The target is a DUF2190 family protein from Alphaproteobacteria. Its binding site spans beta strands and adjoining loops, where a patch of valines lies among charged side chains.

Target sequence: MKTKISSGEVIDFTAPAGGTVSGTGVLLGTDLFLIPVTSNVAGDTVSGHANGVFDHVAEGAGSGQAFAVGDPVYWDATNKRITKTTTSNTKVGVAVAAKLTAATTVRFRIKQPA

The starting design is a helical minibinder of 71 residues: SPNESDAETKRLAQRFIAVFEAMHGVTFTPAQKRTVIEGAVKGAYRGSDTEMELKEFAFDVLMNFKEEAES

Co-folded model of the target and the binder:
Amino acid sequence: MKTKISSGEVIDFTAPAGGTVSGTGVLLGTDLFLIPVTSNVAGDTVSGHANGVFDHVAEGAGSGQAFAVGDPVYWDATNKRITKTTTSNTKVGVAVAAKLTAATTVRFRIKQPA
Amino acid sequence: SPNESDAETKRLAQRFIAVFEAMHGVTFTPAQKRTVIEGAVKGAYRGSDTEMELKEFAFDVLMNFKEEAES
């Protein structure tokens, strides 16, 4: 293919203000959610996963944060965690395993906007 | 209509479950199959270009179930 550069599953990006932490999501602009491969300082070039299934820190203790398979999941950029809370949060994927309220991680697949 | 779109999602999910069962030589319970099918609807795997994404979702969930049974 003459126009394909890569699969697009891993994207290089410039680490934003605050840098990156390996495995902790970042939201670039309004809609591009990535899981950084490495921890880097702001301004570094970093690789991030744009697709795939991840175990990620999620809003855990408290009502309303049990996840069922198929539930849409959202990014809480303030607390750097996955949540079911929709208000002011960007949809970033879908849960692929159940998470009970006591658990503080969720298994989800990244789903970029259409 | 959302109900008609949901029916298509369910049919596709059922097909992908059957493919996974054949591929891996396994059989899932009706409850596990329902979880995949209903999850696909909740995850809004509808409309154009969703077939590949639906397959990926279904296989992710089914692989989790397979791993649970093997542990």

The binder's helix 2 lies along V69, G70 and D71 of the target, while helix 3 crosses target V53, V94 and V96 and reaches R107 and R109. All structures and outcomes here come from computation, not from an assay. Each step edits the best design so far, called the parent sequence, and is judged against it.

Step 1 is R46A+N64T. R46, in helix 2, has no steady target contact, while N64, in helix 3, hydrogen-bonds to target R107 and the backbone of V96. The computed result is tighter binding, and both edits are carried forward. A46 makes no steady contact either, and T64 keeps only the bond to R107. The backbone bond from binder G43 to target G70 also goes. These contacts do not explain the gain, and neither edit can be credited alone.

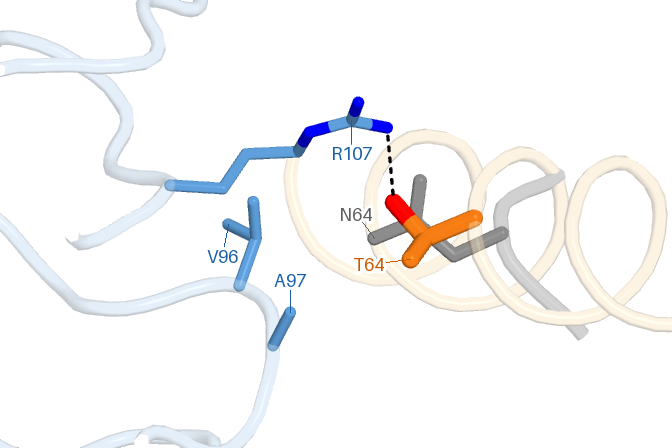
N64T beside target V96, A97 and R107, with the old side chain gray, the new one orange and target residues blue. Only one of the repeated predictions is pictured each time, with dashes for its possible hydrogen bonds; the text counts only contacts that most of the models share.

Step 2, V61Y+E67Y, alters helix 3, where V61 rests against target V69 and V96 and E67 forms a salt bridge with target R107. In the prediction, the pair seems to hurt binding badly, and it is dropped. The binder can no longer be placed reliably. A tyrosine may be too large for the space at 61, though removing the charge at 67 could also contribute.

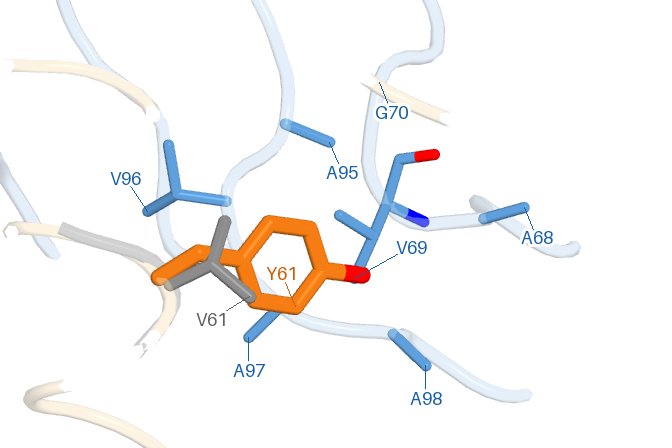
V61Y overlaid on the parent's pose, near target V69, A95 and V96.

Step 3 is F57H+D60Y, also in helix 3. F57 sits among target V69, G70, V94 and V96, while D60 touches target V53 and V96 and pairs with the charge of R109. The edits are predicted to make a far looser binder, so the parent sequence stays. No dependable bound arrangement emerges. Plausible causes are a more polar ring against the valines and a lost salt bridge, which this step cannot separate.

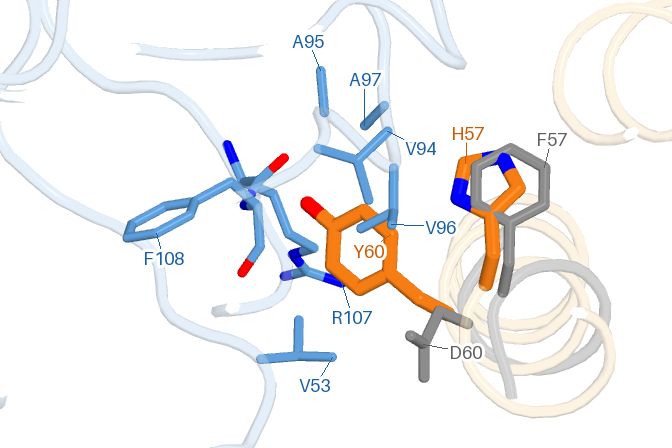
F57H+D60Y overlaid on the parent's pose, near target V53, V94, V96 and R107.

Step 4, F57Y, adds just a hydroxyl to the ring lying on that valine patch. After this edit, the modelled binder holds on far more loosely than the parent sequence does, and F57 is retained. The variant's position on the target is uncertain. A buried hydroxyl needs both room and a hydrogen-bond partner, and this nonpolar surface may offer neither.

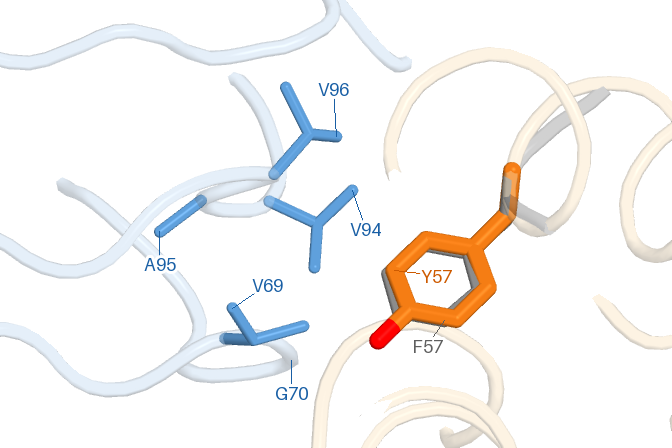
F57Y overlaid on the parent's pose, among target V69, G70, V94 and V96.

Step 5 is K42L, in helix 2. The lysine hydrogen-bonds to the target's V69 backbone, lies against G70 and D71, and forms a salt bridge with D71. In silico, K42L should lower affinity sharply, and it is discarded. The complex loses any well-defined arrangement. Leucine can mimic the hydrocarbon stem of lysine but not its charged tip, so the polar contacts probably matter here.

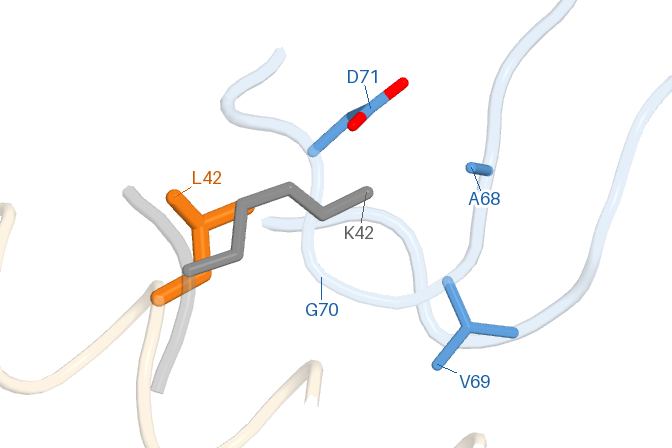
K42L overlaid on the parent's pose, beside target V69, G70 and D71.

Step 6, D49N, falls in the loop between helices 2 and 3, where D49 forms a salt bridge with target K111. Carrying D49N, the binder is expected to attach about as firmly as before, and the parent sequence stands. N49 hydrogen-bonds to K111, while binder K42 loses its bond to the target's V69 backbone. A neutral polar partner apparently serves about as well as a charged one at 49.

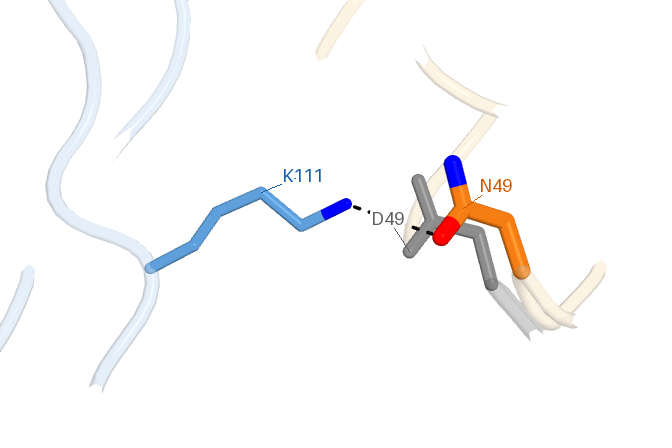
D49N next to target K111.

Step 7 is S48M, at a serine in the same loop that makes no lasting contact with the target. The calculation gives much tighter binding, and M48 joins the parent sequence. The methionine lies against target V94, R109 and K111. Its neighbors engage too: A46 meets target P72, the G47 backbone hydrogen-bonds to target K111, and binder E53 forms a salt bridge with that lysine. Arginine and lysine have hydrocarbon stems, so a flexible nonpolar side chain can nestle against them, and this probably settles the whole loop.

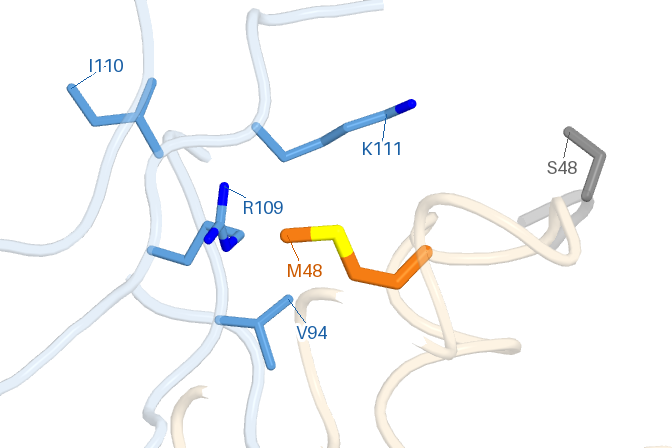
S48M near target V94, R109 and K111, with the old binder laid onto the new pose.

Step 8, V61W, returns to the helix 3 valine that touches target V69 and V96. As modelled, the edit seems to damage binding severely, and it is not kept. No trustworthy placement is found. Together with the tyrosine of step 2, this suggests that the space fits a small nonpolar side chain but not a large ring.

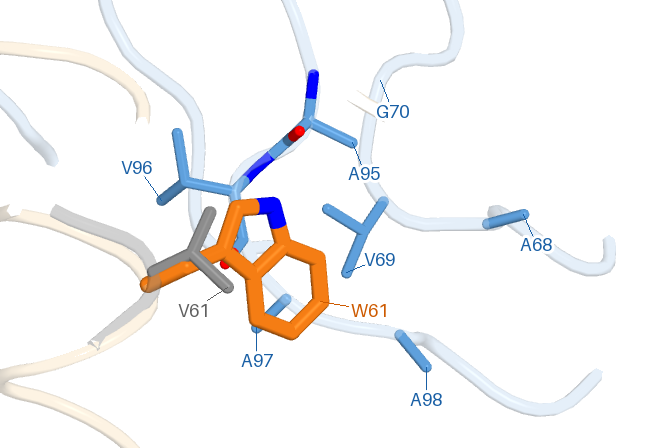
V61W overlaid on the parent's pose, near target V69, A95 and V96.

Step 9 is E56W. This helix 3 glutamate both leans on target R109 and forms a salt bridge with it. The predicted binder is neither tighter nor looser to any clear degree, so E56 stays. W56 still lies against R109, without the charge pairing. Aromatic rings associate well with arginine, which may offset the loss.

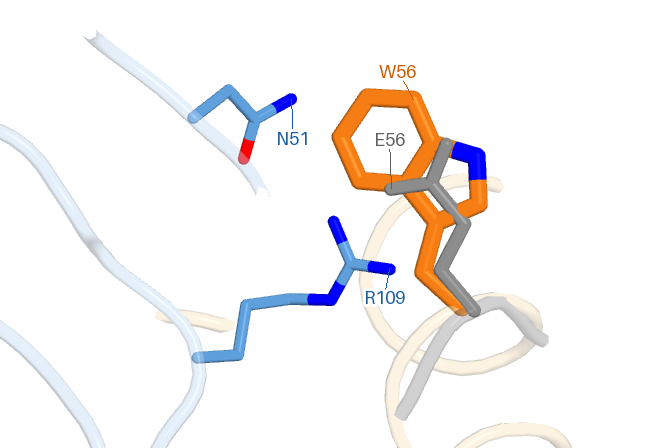
E56W with target N51 and R109.

Step 10, F65I, changes a helix 3 residue that has no regular partner on the target. Afterward, the binder is computed to hold on about as tightly as the parent sequence, which remains in place. I65 has no partner either, which probably accounts for the result. Binder E56 stops packing against target R109, at no evident cost.

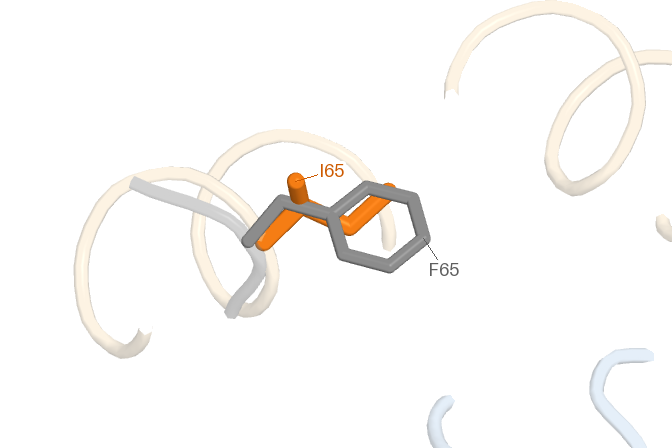
F65I, with no target residue close enough to draw.

Step 11 is K42N+F57V. In the parent sequence, K42 lies on target G70 and D71 and pairs with the latter's charge, while F57 covers the valine patch. In silico, the pair should lower affinity, and it is set aside. N42 touches G70 and hydrogen-bonds to D71 and the V69 backbone of the target, but V57 only grazes target V94. Lost nonpolar packing is a likely cause, although the missing salt bridge may share the blame.

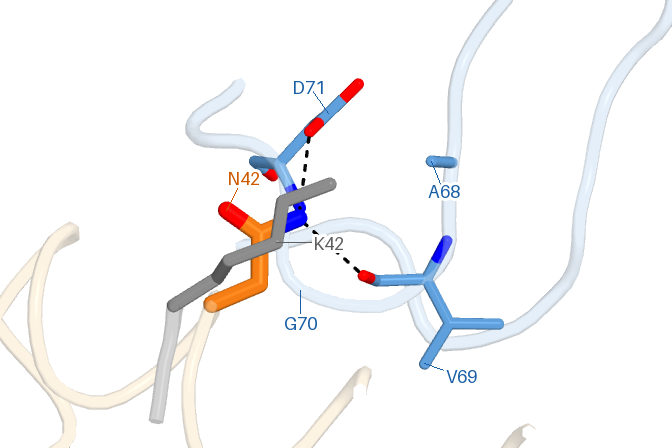
K42N beside target V69, G70 and D71.

Step 12 is A46V+E56I. A46 rests on target P72, and E56 has its packing and salt bridge with target R109. With these edits, the binder is predicted to attach much less firmly, and neither is kept. V46 still meets P72 and adds a backbone hydrogen bond to target K91. I56 touches R109 without a salt bridge, and binder M48 loses contact with target R109 and K111. Disturbing the methionine may be the main cost, but either edit could be responsible.

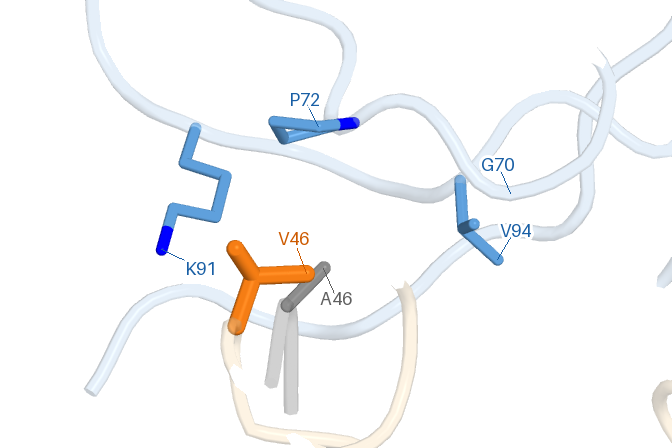
A46V among target G70, P72, K91 and V94.

Step 13, G43A, adds a methyl group in helix 2, where the glycine only brushes target G70 and V94. Tighter binding is computed, and A43 enters the parent sequence. The alanine now sits against V94, although binder K42 no longer packs against target D71. The methyl probably fills a small gap, and alanine also favors a helix more than glycine does.

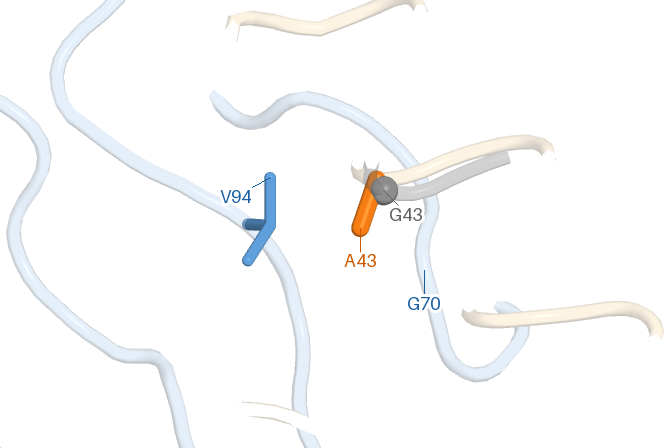
G43A next to target G70 and V94.

Step 14 is M48E, at the loop methionine lying against target V94, R109 and K111. By prediction, the edit seems to hurt binding greatly, so M48 remains. E48 keeps the V94 contact and forms a salt bridge with R109, but no longer packs along either basic side chain. Nonpolar coverage appears to be worth more here than a complementary charge.

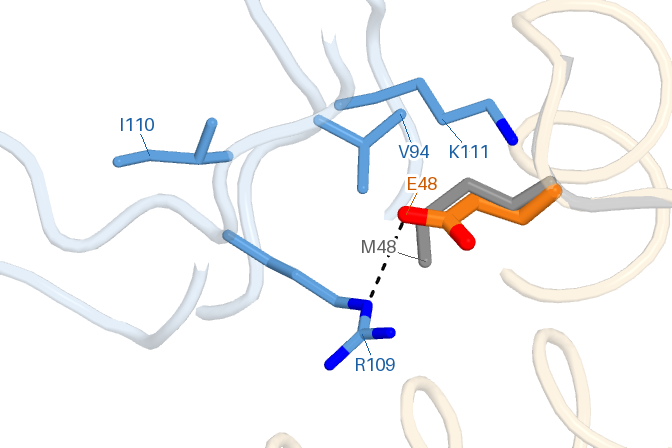
M48E near target V94, R109 and K111.

Step 15 is V19E+E56D. V19, in helix 1, has no steady contact with the target, whereas E56 pairs with target R109. The edits likely make a tighter binder in the model, and both are carried forward. E19 gains no contact, and D56 keeps both the packing and the salt bridge. The shorter acid might hold the arginine with less loss of freedom, but the contacts do not explain the gain or show which edit supplies it.

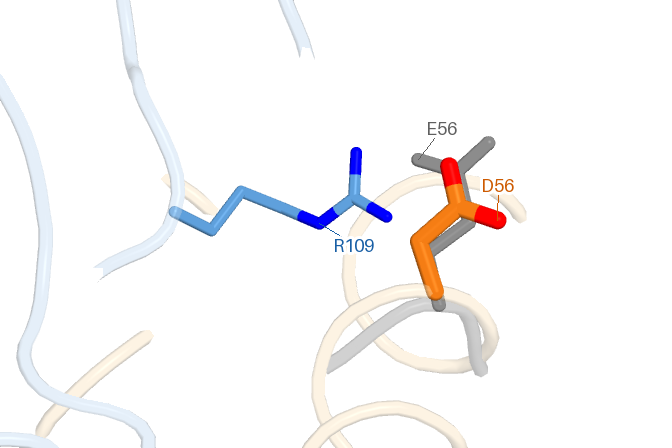
E56D beside target R109.

Step 16, A46S, adds a hydroxyl to the helix 2 alanine resting on target P72. After the edit, the binder's expected grip is about that of the parent sequence, which keeps A46. S46 only skims target P72, K91, V94 and K111, suggesting that close packing at this position contributes little.

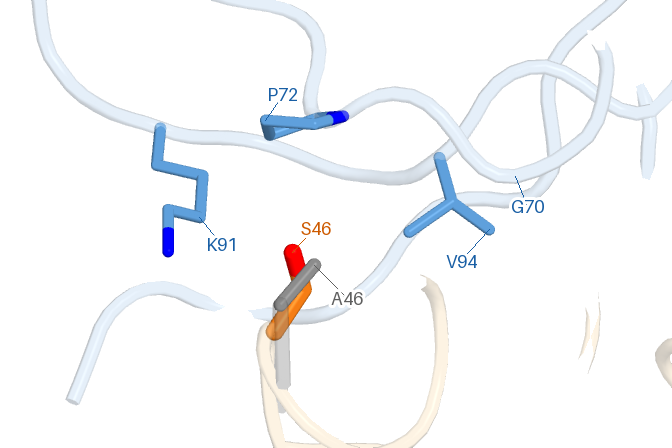
A46S among target G70, P72, K91 and V94.

Step 17 is D60I. The aspartate lies against target V53 and V96 and forms a salt bridge with R109. In silico, D60I should reduce affinity greatly, and it is rejected. I60 touches the same residues but cannot pair with the arginine's charge, and binder D56 stops packing against R109. Despite the neighboring valines, this position seems to need its acid.

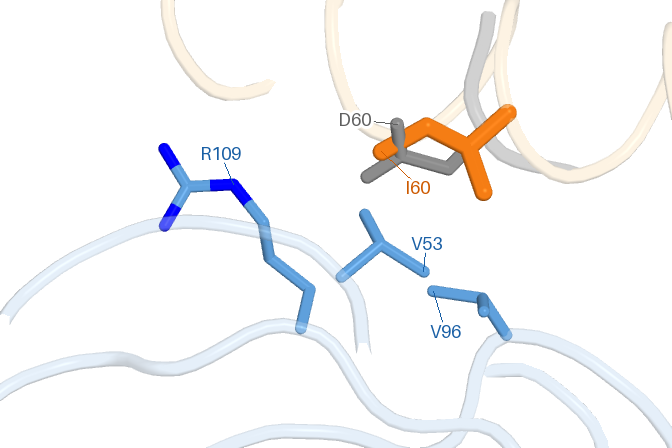
D60I with target V53, V96 and R109.

Step 18, F57R, replaces the ring covering target V69, G70, V94 and V96. Carrying it, the binder is predicted to attach far less firmly, and F57 stays. No reliable complex is obtained. Arginine would bring a positive charge onto a nonpolar patch close to target R109, which is probably unfavorable on both counts.

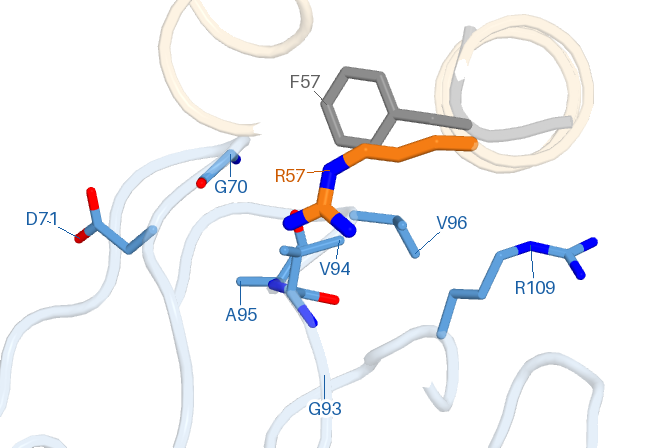
F57R overlaid on the parent's pose, near target G70, V94, V96 and R109.

Step 19 is D60W, at the aspartate that touches target V53 and V96 and bridges to R109. The computed result is weaker binding, and the parent sequence is unchanged. W60 keeps the valine contacts but loses R109, again pointing to the salt bridge. Its broad ring may recover some packing, which could explain why it costs less than isoleucine.

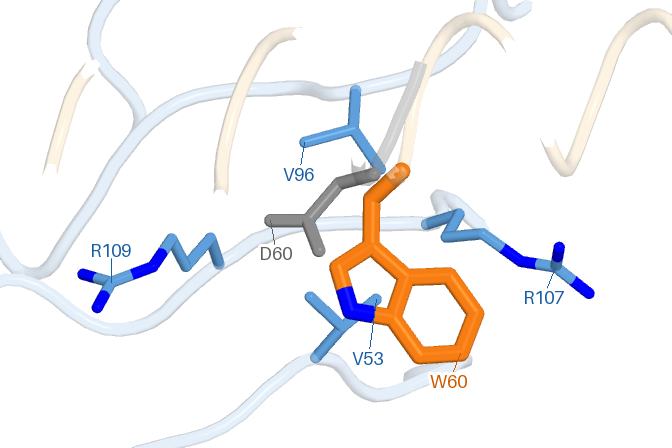
D60W with target V53, V96, R107 and R109.

The best design overall comes from step 15. It carries V19E+G43A+R46A+S48M+E56D+N64T and is predicted to bind far more tightly than the start, with a confidently modelled interface.

Final sequence: SPNESDAETKRLAQRFIAEFEAMHGVTFTPAQKRTVIEGAVKAAYAGMDTEMELKDFAFDVLMTFKEEAES

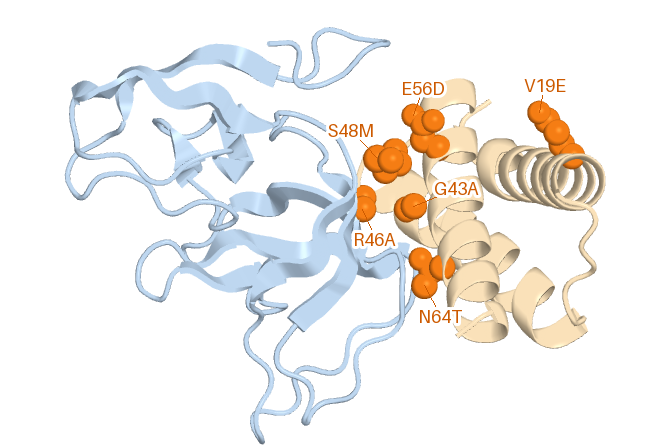
The whole final complex, with the target pale blue, the binder pale orange and side chains that differ from the start as orange spheres.

Against this target, the predictions favor a closely fitted nonpolar center. That means phenylalanine at binder position 57 over target V69, G70, V94 and V96, a small valine at 61, alanine at 43 against target V94, and methionine at 48 along target V94, R109 and K111.

Around that center they favor complementary charges, particularly lysine at 42 for target D71 and aspartate at 60 for target R109. The best design also sets D56 against target R109, E53 against target K111, and T64 and E67 against target R107, though their separate contributions are not established. There is latitude for serine at 46, asparagine at 49, tryptophan at 56 and isoleucine at 65. The predictions argue against large rings at 61, polar or charged groups at 57, glutamate at 48, and nonpolar replacements for the charges at 42 and 60.